Client: The target is the reductase subunit of the bacterial 3-hydroxy-9,10-secoandrosta-1,3,5(10)-triene-9,17-dione 4-hydroxylase, with this sequence: MTTPIDPRHFRNVLGCYPTGVCVVTATHDGARHAMVVGSFTSISLDPPLVGFFPDKKSTSWPQIEATGHFCANILAADQKHHSSRFAAKGEDKFAGIDCGTTPAGLPLLDDVLAWIECSIASVTEIGDHLLVVGAVQALEMRDTGTPLLFFRGGYHDLAACIETQA
The starting binder is a minibinder of 82 residues: MERLRRRARDQYRQLRAELDQFPFPESREGARRLLEFLRAVANGDSLDAFSADEFDDIMAFIYYYYDELYDEFRRYYERQRQ

Co-folded model of the target and the binder:
Amino acid sequence: MTTPIDPRHFRNVLGCYPTGVCVVTATHDGARHAMVVGSFTSISLDPPLVGFFPDKKSTSWPQIEATGHFCANILAADQKHHSSRFAAKGEDKFAGIDCGTTPAGLPLLDDVLAWIECSIASVTEIGDHLLVVGAVQALEMRDTGTPLLFFRGGYHDLAACIETQA
Amino acid sequence: MERLRRRARDQYRQLRAELDQFPFPESREGARRLLEFLRAVANGDSLDAFSADEFDDIMAFIYYYYDELYDEFRRYYERQRQ
Repeated sequence: MTTPIDPRHFRNVLGCYPTGVCVVTATHDGARHAMVVGSFTSISLDPPLVGFFPDKKSTSWPQIEATGHFCANILAADQKHHSSRFAAKGEDKFAGIDCGTTPAGLPLLDDVLAWIECSIASVTEIGDHLLVVGAVQALEMRDTGTPLLFFRGGYHDLAACIETQA
Repeated sequence: MERLRRRARDQYRQLRAELDQFPFPESREGARRLLEFLRAVANGDSLDAFSADEFDDIMAFIYYYYDELYDEFRRYYERQRQ
């Protein structure tokens, strides 16, 4: 590459696009797997598709990919501790964390703002990342709560941001 | 360990020199919080001053800008809080 984009500048610019924080969970033979994603998006209404972009170097994605299914857990503002826990590499990410289950039996974090259960429709290499497309099988949301937001390198609560403006 | 403290010291010096590369109040505040954490690790100071909430904020910044540091500093913090 003869004219590279500066990675710091790239991250600074992309950080101006606020995202939610999502924990993707799966299970295989009683072992539970999880990873944190911020690049979660809708792709299609018909068929209903969603997607996200794991790093090719992720040690968590191969474990989830092998199951063929995942649940996207959309975190509420008071759940940033899940983001830290599930972003770590290694085993035992679920220790001390209460989970329910989705209709298909996948780990469902308690009190998430919303969740989306998917089968893996495709996985495509895109540069140093993958594009994972999920075919939506089930989804639900809470009636209440505010999202955990990520913006310019930090976590934010939508409600706190509104109050600051007032 | 002595190796982690040296790594923290090196990263502290680098981040201090790069602080102007974070142009927004939000990211600059994240960088300053990380500087305080790195200084504490480098000096072998108690990490009790860093609440779990503050640590989560620090780890988010590390994950976004310095992800290669994430696992080692997370494990160190967890050991110190036992």
What does the site look like?

Consultant: It is rich in positive charge. One target helix offers Arg8, Arg11 and Asn12, with Gly15 and Cys16 further along. A second carries Lys80, Ser84, Arg85 and Ala87 and runs into a loop with Ala88 and Lys89. Between them lie Phe150, Phe151, Arg152, Gly153 and Tyr155. The binder meets this surface with acidic and aromatic side chains, mostly from its helices 3 and 4, while helix 1, the loop after it and the start of helix 2 cover Arg8, Asn12 and Arg152. Every structure and every verdict here is a model's prediction; nothing has been measured in a laboratory.

Client: Start with helix 3 of the binder, near the target's first helix. What happens with tyrosine 65 to serine?

Consultant: The modelled interface deteriorates severely, and the starting design remains the incumbent. Binder Tyr65 lies against target Arg8 and Arg11 and hydrogen-bonds to target Asn12. With Ser65, the model no longer settles on a trustworthy placement of the binder. Serine keeps a hydroxyl but has no ring, so the likely loss is the broad aromatic surface over the two arginines.

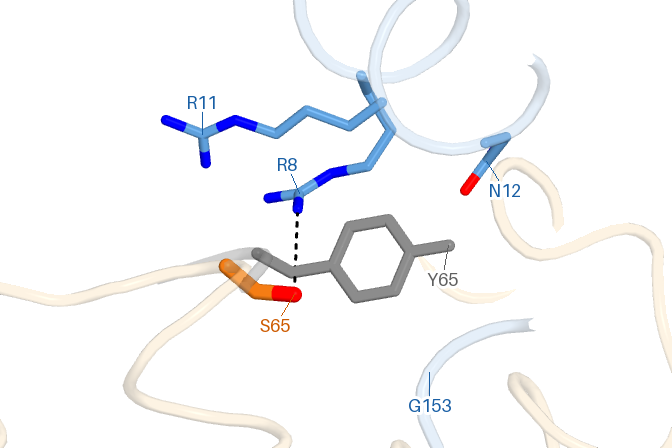
Tyrosine 65 to serine on the binder, drawn with target Arg8, Arg11, Asn12 and Gly153; the old side chain is gray, the new one orange and the target residues blue. These views use one predicted model apiece and draw its polar contacts as dashes; the text goes by what most predictions agree on, which may be fewer bonds.

Client: Next, a double mutant: phenylalanine 22 to leucine, in the loop after helix 1, with aspartate 71 to glutamate in helix 4.

Consultant: This pair is predicted to impair binding badly, so the incumbent stands. Binder Phe22 covers target Arg8, whereas Leu22 makes only slight contact with Arg8 and Asn12. Glu71 keeps what Asp71 had, a hydrogen bond to the backbone of target Lys89 and contact with that residue. Elsewhere, binder Gln21 loses its hydrogen bonds to Arg8 and Asn12, and binder Tyr70 loses its contact with Ala88. The contacts point towards the smaller, non-aromatic Leu22, but the two substitutions are not separated here.

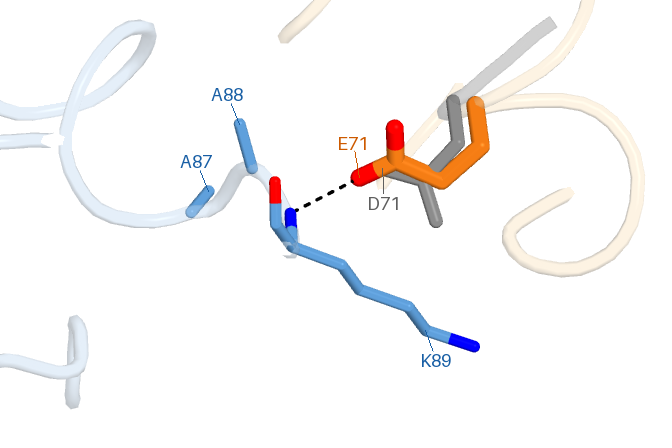
Aspartate 71 to glutamate on the binder, beside target Ala87, Ala88 and Lys89.

Client: Then take position 22 alone: phenylalanine 22 to lysine.

Consultant: Again the modelled interface deteriorates by a wide margin, and the incumbent is unchanged. The contact between binder Phe22 and target Arg8 is replaced by nothing dependable, because the predicted placement itself becomes uncertain. Lysine puts a positive charge where the neighbour is already an arginine, and repulsion is a plausible reason.

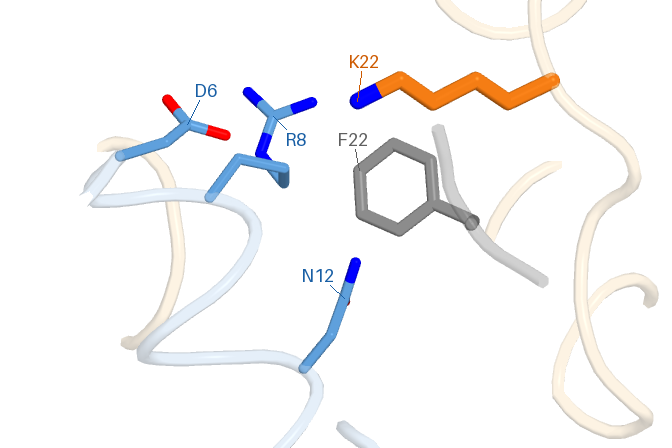
Phenylalanine 22 to lysine, laid onto the earlier design's pose, with target Asp6, Arg8 and Asn12.

Client: At the start of helix 2, what about glutamate 26 to threonine?

Consultant: It is predicted to impair binding heavily; the incumbent holds. Binder Glu26 forms a salt bridge with target Arg152 and also lies against Phe151. Thr26 retains only a hydrogen bond between its own backbone and that of Arg152. The disturbance spreads, with Gln21 losing its hydrogen bonds to Arg8 and Asn12 and Phe22 losing its contact with Arg8. Threonine has no charge to offer an arginine, which probably matters most.

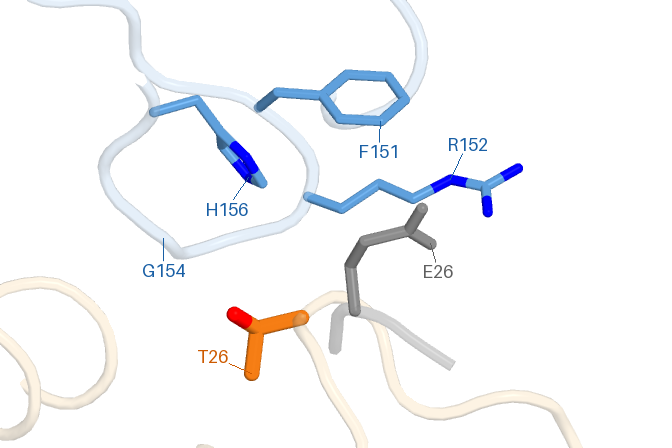
Glutamate 26 to threonine on the binder, with target Phe151, Arg152, Gly154 and His156.

Client: Another double mutant: phenylalanine 24 to asparagine in the loop before helix 2, and aspartate 57 to glutamate in helix 3.

Consultant: There is no meaningful change, and the incumbent is kept. Binder Phe24 touches target Cys16 and Arg152; Asn24 keeps only Arg152. Glu57 preserves the salt bridge that Asp57 makes with target Lys80, and adds a hydrogen bond to the backbone of Tyr155 plus contact with that residue. Binder Asp53 also comes to rest against Lys80. The gains at one position may offset the loss at the other, though the pair cannot show that.

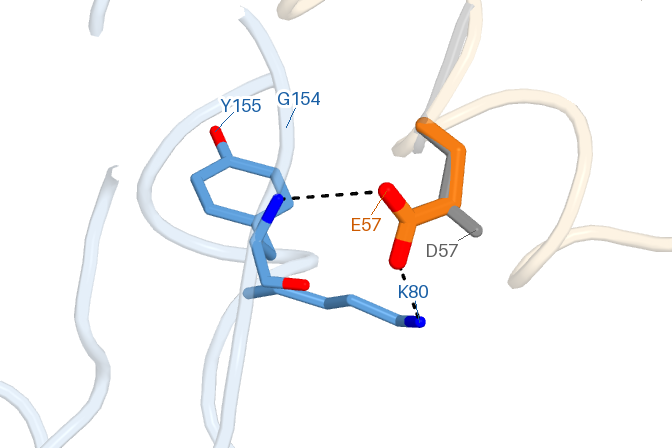
Aspartate 57 to glutamate on the binder, with target Lys80, Gly154 and Tyr155.

Client: And aspartate 57 to asparagine, by itself?

Consultant: The prediction hardly moves, so the incumbent stays. The salt bridge from binder Asp57 to target Lys80 becomes a hydrogen bond from Asn57 to the same lysine. A polar side chain seems to be enough here, perhaps because binder Asp53 still supplies a negative charge to Lys80.

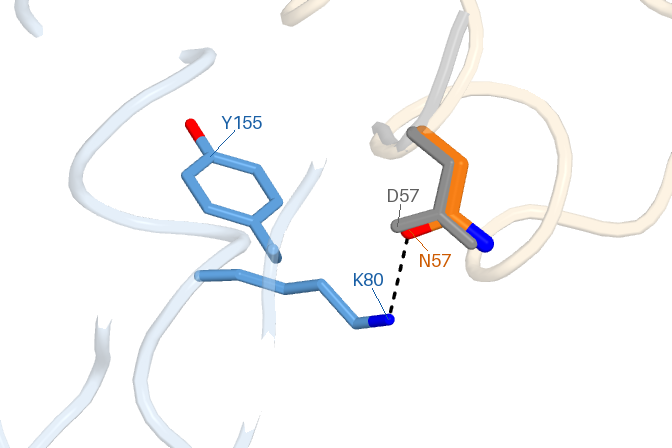
Aspartate 57 to asparagine on the binder, with target Lys80 and Tyr155.

Client: In helix 1, glutamate 18 to glycine removes a charged side chain altogether. What does that do?

Consultant: Very little: the mutant comes out level with the incumbent, which is retained. Binder Glu18 has a salt bridge with target Arg8, and Gly18 has no lasting contact with the target. Binder Arg74, far away in helix 4, gains contact with Ser84. Arg8 is still held by other binder residues, which may be why this salt bridge looks dispensable.

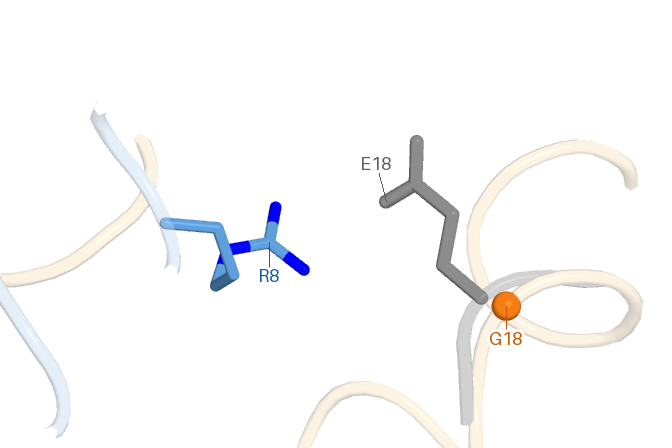
Glutamate 18 to glycine on the binder, beside target Arg8.

Client: Alanine 60 to glycine, in the middle of helix 3?

Consultant: The modelled interface improves, and this mutant becomes the new incumbent, so Gly60 is carried forward. Binder Ala60 rests against target Tyr155; Gly60 only grazes Phe150, Gly153 and Tyr155. Binder Arg74 gains contact with Ser84. These contacts do not explain the gain, since the direct contact at position 60 shrinks. Relief of crowding beneath the helix is possible, but the model does not show it.

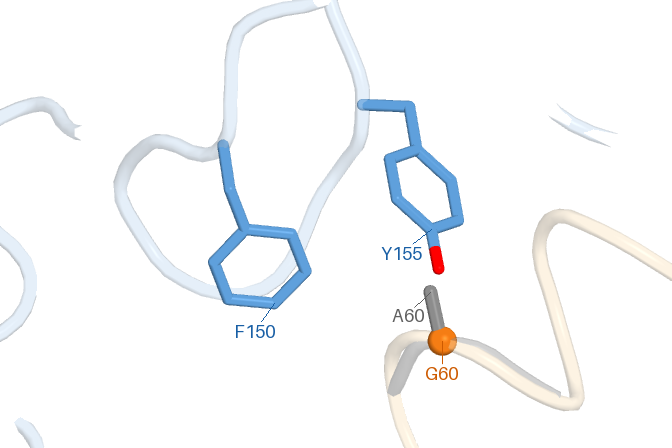
Alanine 60 to glycine on the binder, with target Phe150 and Tyr155.

Client: On that new background, tyrosine 70 to aspartate together with aspartate 71 to glutamate, both in helix 4.

Consultant: The double mutant is predicted to impair binding, and the Gly60 design remains the incumbent. Binder Tyr70 hydrogen-bonds to the backbone of target Ser84 and covers Ala87 and Ala88; Asp70 has no stable contact. In this incumbent, Asp71 has both a hydrogen bond to the backbone of target Lys89 and a salt bridge with it. Glu71 gives up both, keeping contact with Ala88 and Lys89. Tyr65 gains a backbone hydrogen bond to Arg11, while Tyr64 loses contact with Gly15. A small charged group is a poor match for the alanines, but the blame cannot be divided between the two substitutions.

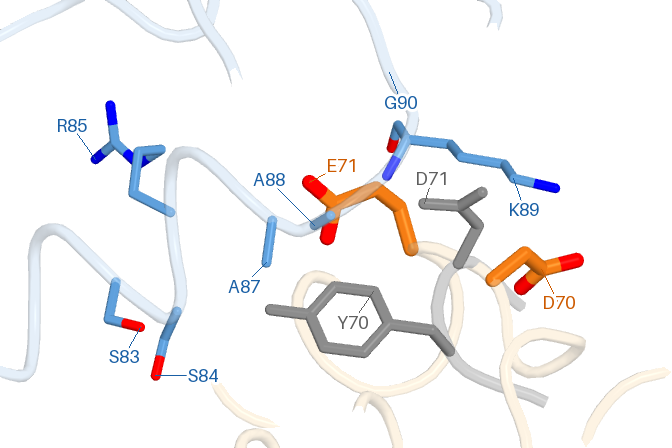
Tyrosine 70 to aspartate and aspartate 71 to glutamate on the binder, with target Ser83, Ser84, Arg85, Ala87, Ala88, Lys89 and Gly90.

Client: Serine 27 to lysine, next to Glu26 in helix 2?

Consultant: The modelled interface deteriorates drastically, leaving the incumbent in place. Binder Ser27 has only a light contact with target Arg152, so little is lost directly. With Lys27, however, the model cannot place the binder reliably. Bringing a second positive charge up to Arg152 is the likeliest problem.

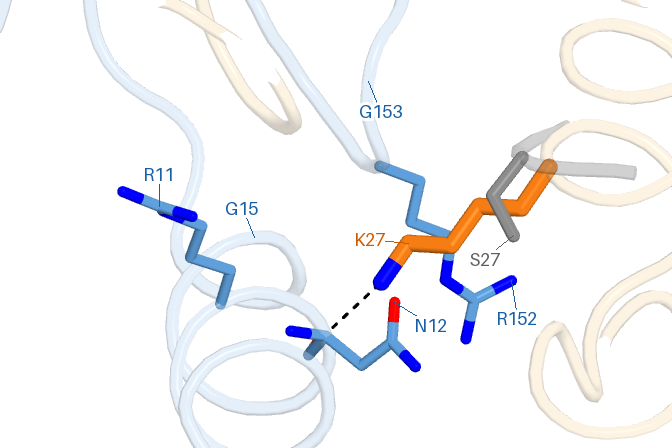
Serine 27 to lysine on the binder, with target Arg11, Asn12, Gly15, Arg152 and Gly153.

Client: Glutamate 26 to arginine, paired with tyrosine 64 to leucine in helix 3?

Consultant: A severe predicted loss, and the incumbent is untouched. Binder Glu26 holds target Arg152 through a salt bridge. Tyr64 hydrogen-bonds to the backbone of Arg11 and Gly15, offers a backbone hydrogen bond to Arg11, and lies over Arg11, Gly15 and Phe150. Neither replacement has a dependable contact. Arg26 would face Arg152 with like charge and Leu64 lacks a hydroxyl, so both are suspects and neither can be singled out.

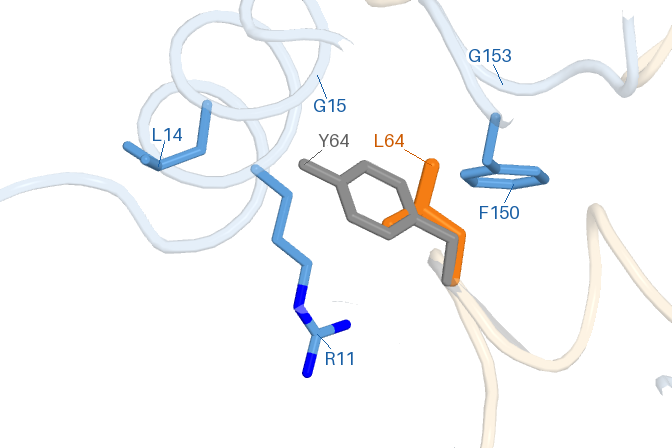
Tyrosine 64 to leucine on the binder, with target Arg11, Leu14, Gly15, Phe150 and Gly153.

Client: Two tyrosines next: tyrosine 63 to glycine in helix 3 and tyrosine 70 to histidine in helix 4.

Consultant: This mutant is predicted to do about as well as the incumbent, which therefore stays. Binder Tyr63 touches target Ala87, and Gly63 touches nothing steadily. His70 loses the hydrogen bond to the backbone of Ser84 but still covers Ala87 and Ala88. Histidine is also a flat ring, which may be why that cover survives.

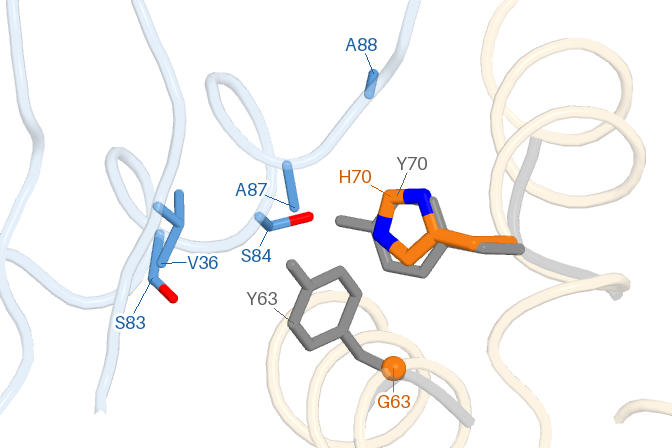
Tyrosine 70 to histidine and tyrosine 63 to glycine on the binder, with target Val36, Ser83, Ser84, Ala87 and Ala88.

Client: Phenylalanine 61 to asparagine in helix 3, with aspartate 71 to proline in helix 4?

Consultant: The pair is predicted to impair binding very strongly; the incumbent survives. Binder Phe61 sits against target Gly153, and Asp71 binds Lys89 by salt bridge and hydrogen bond. Neither contact is dependably replaced. Proline generally disrupts a helix and carries no charge for Lys89, but losing Phe61 could matter as well.

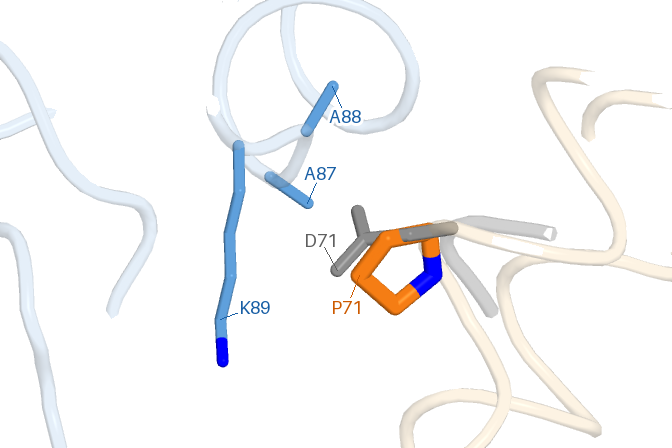
Aspartate 71 to proline on the binder, with target Ala87, Ala88 and Lys89.

Client: What of aspartate 56 to glutamine with tyrosine 64 to isoleucine, both in helix 3?

Consultant: Once more the modelled interface deteriorates greatly, and the incumbent remains. Binder Asp56 hydrogen-bonds to target Ser84 and touches Lys80 and His81, while Tyr64 has the contacts with Arg11, Gly15 and Phe150 already described. The model finds no reliable placement with Gln56 and Ile64. Isoleucine, like leucine, cannot replace the tyrosine's hydrogen bonds, though the share due to Gln56 is unknown.

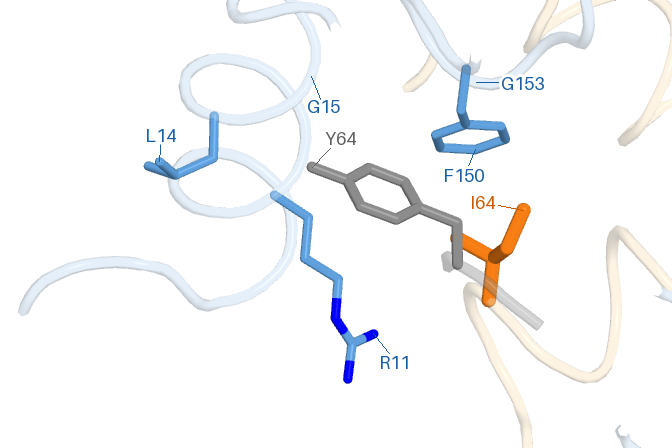
Tyrosine 64 to isoleucine on the binder, with target Arg11, Leu14, Gly15, Phe150 and Gly153.

Client: Glutamine 21 to leucine in helix 1, plus aspartate 71 to isoleucine?

Consultant: The outcome is worse, though not disastrous, and the incumbent is kept. Leu21 retains the backbone hydrogen bond to target Asn12 but loses the side chain's hydrogen bond to Arg8. Ile71 still touches Ala88 and Lys89, without the salt bridge or hydrogen bond to Lys89. Both substitutions swap polar groups for greasy ones beside positive residues, a reasonable explanation for the pair as a whole.

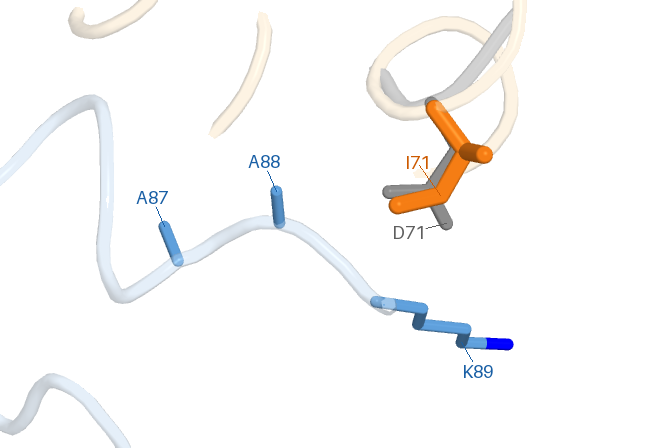
Aspartate 71 to isoleucine on the binder, with target Ala87, Ala88 and Lys89.

Client: Tyrosine 63 to phenylalanine, together with arginine 74 to tyrosine in helix 4?

Consultant: The modelled interface improves, and this becomes the new incumbent, carrying Phe63 and Tyr74 alongside Gly60. Phe63 keeps the contact with target Ala87. Arg74 hydrogen-bonds to the backbone of Ser84 but sits close to Arg85, a like charge. Tyr74 gives up that hydrogen bond and instead lies against Ser84, Arg85 and Ala88. Swapping repulsion for aromatic contact is a likely contributor, although the pair was not split.

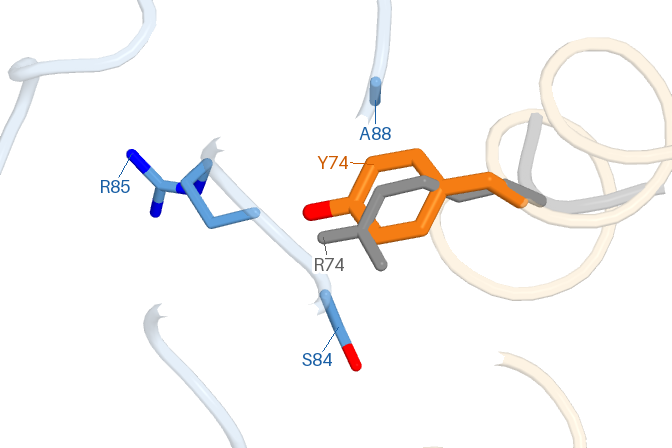
Arginine 74 to tyrosine on the binder, with target Ser84, Arg85 and Ala88.

Client: With that design as the reference, phenylalanine 24 to histidine and glycine 30 to asparagine in helix 2?

Consultant: The prediction is essentially level, so the incumbent is not replaced. His24 keeps contact with target Arg152 but loses Cys16. Asn30 adds a hydrogen bond to the backbone of Gly153, where Gly30 had no steady contact. The added bond brings no visible benefit in this combination.

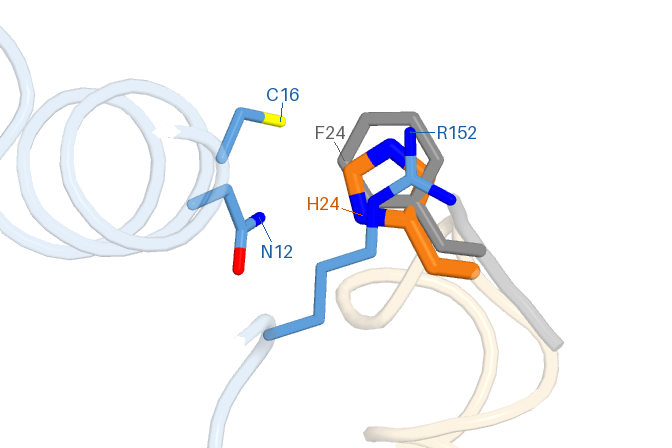
Phenylalanine 24 to histidine on the binder, made alongside glycine 30 to asparagine, with target Asn12, Cys16 and Arg152.

Client: And phenylalanine 24 to histidine without the asparagine?

Consultant: Also level with the incumbent, which keeps its place. His24 again holds Arg152 and loses Cys16, while binder Glu26 gains contact with Phe151. Contact with Cys16 appears to contribute little, and setting this mutant beside the previous one suggests that Asn30 adds little either.

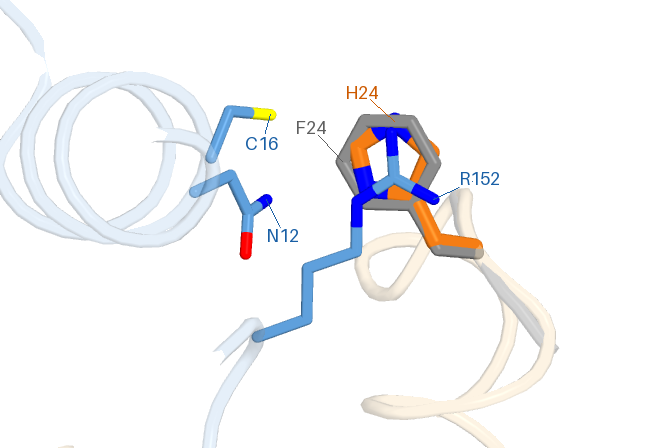
Phenylalanine 24 to histidine as a single substitution on the binder, with target Asn12, Cys16 and Arg152.

Client: Which design stands at the end?

Consultant: The one with Gly60, Phe63 and Tyr74, which is predicted to be far better than the starting design. Whether it really binds is unknown. Its sequence is: MERLRRRARDQYRQLRAELDQFPFPESREGARRLLEFLRAVANGDSLDAFSADEFDDIMGFIFYYYDELYDEFYRYYERQRQ

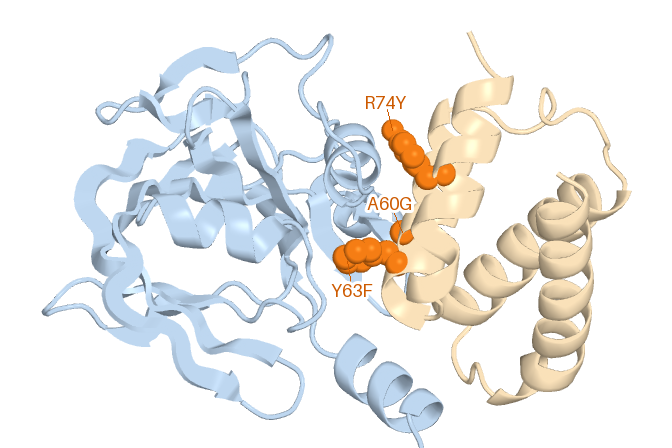
The whole final complex, with the target pale blue, the binder pale orange and the side chains that differ from the start as orange spheres.

Client: What, then, does this target want from a binder?

Consultant: The predictions favor aromatic side chains over the target's first helix. Position 65 needs its tyrosine against Arg8 and Arg11, and position 22 wants phenylalanine: lysine fails there alone, and leucine fails in a pair. Tyrosine also looks important at 64, though both of its replacements came with a second substitution.

Opposite Arg152, position 26 wants a negative charge. Threonine alone is costly, and arginine does badly in company. Lysine at neighbouring position 27 is to be avoided too.

Around Lys89, aspartate at 71 is the safest choice. Every mutant that changes it does worse, but never with that change alone, so its own weight is uncertain. At 70, a ring over Ala87 and Ala88 seems preferable to a small acid. At 74, tyrosine looks better than arginine beside Arg85, with the credit shared with Phe63.

Position 60 favors glycine over alanine, for reasons the contacts leave open. Some positions are forgiving: 57 accepts aspartate, asparagine or, in a pair, glutamate near Lys80; 24 accepts histidine; and 18 can lose its side chain. The broad rule is to meet the positive patches with acids, cover the first helix with aromatic rings, and keep new positive charges away from the arginines. An extra contact is not, by itself, a sign of a better design.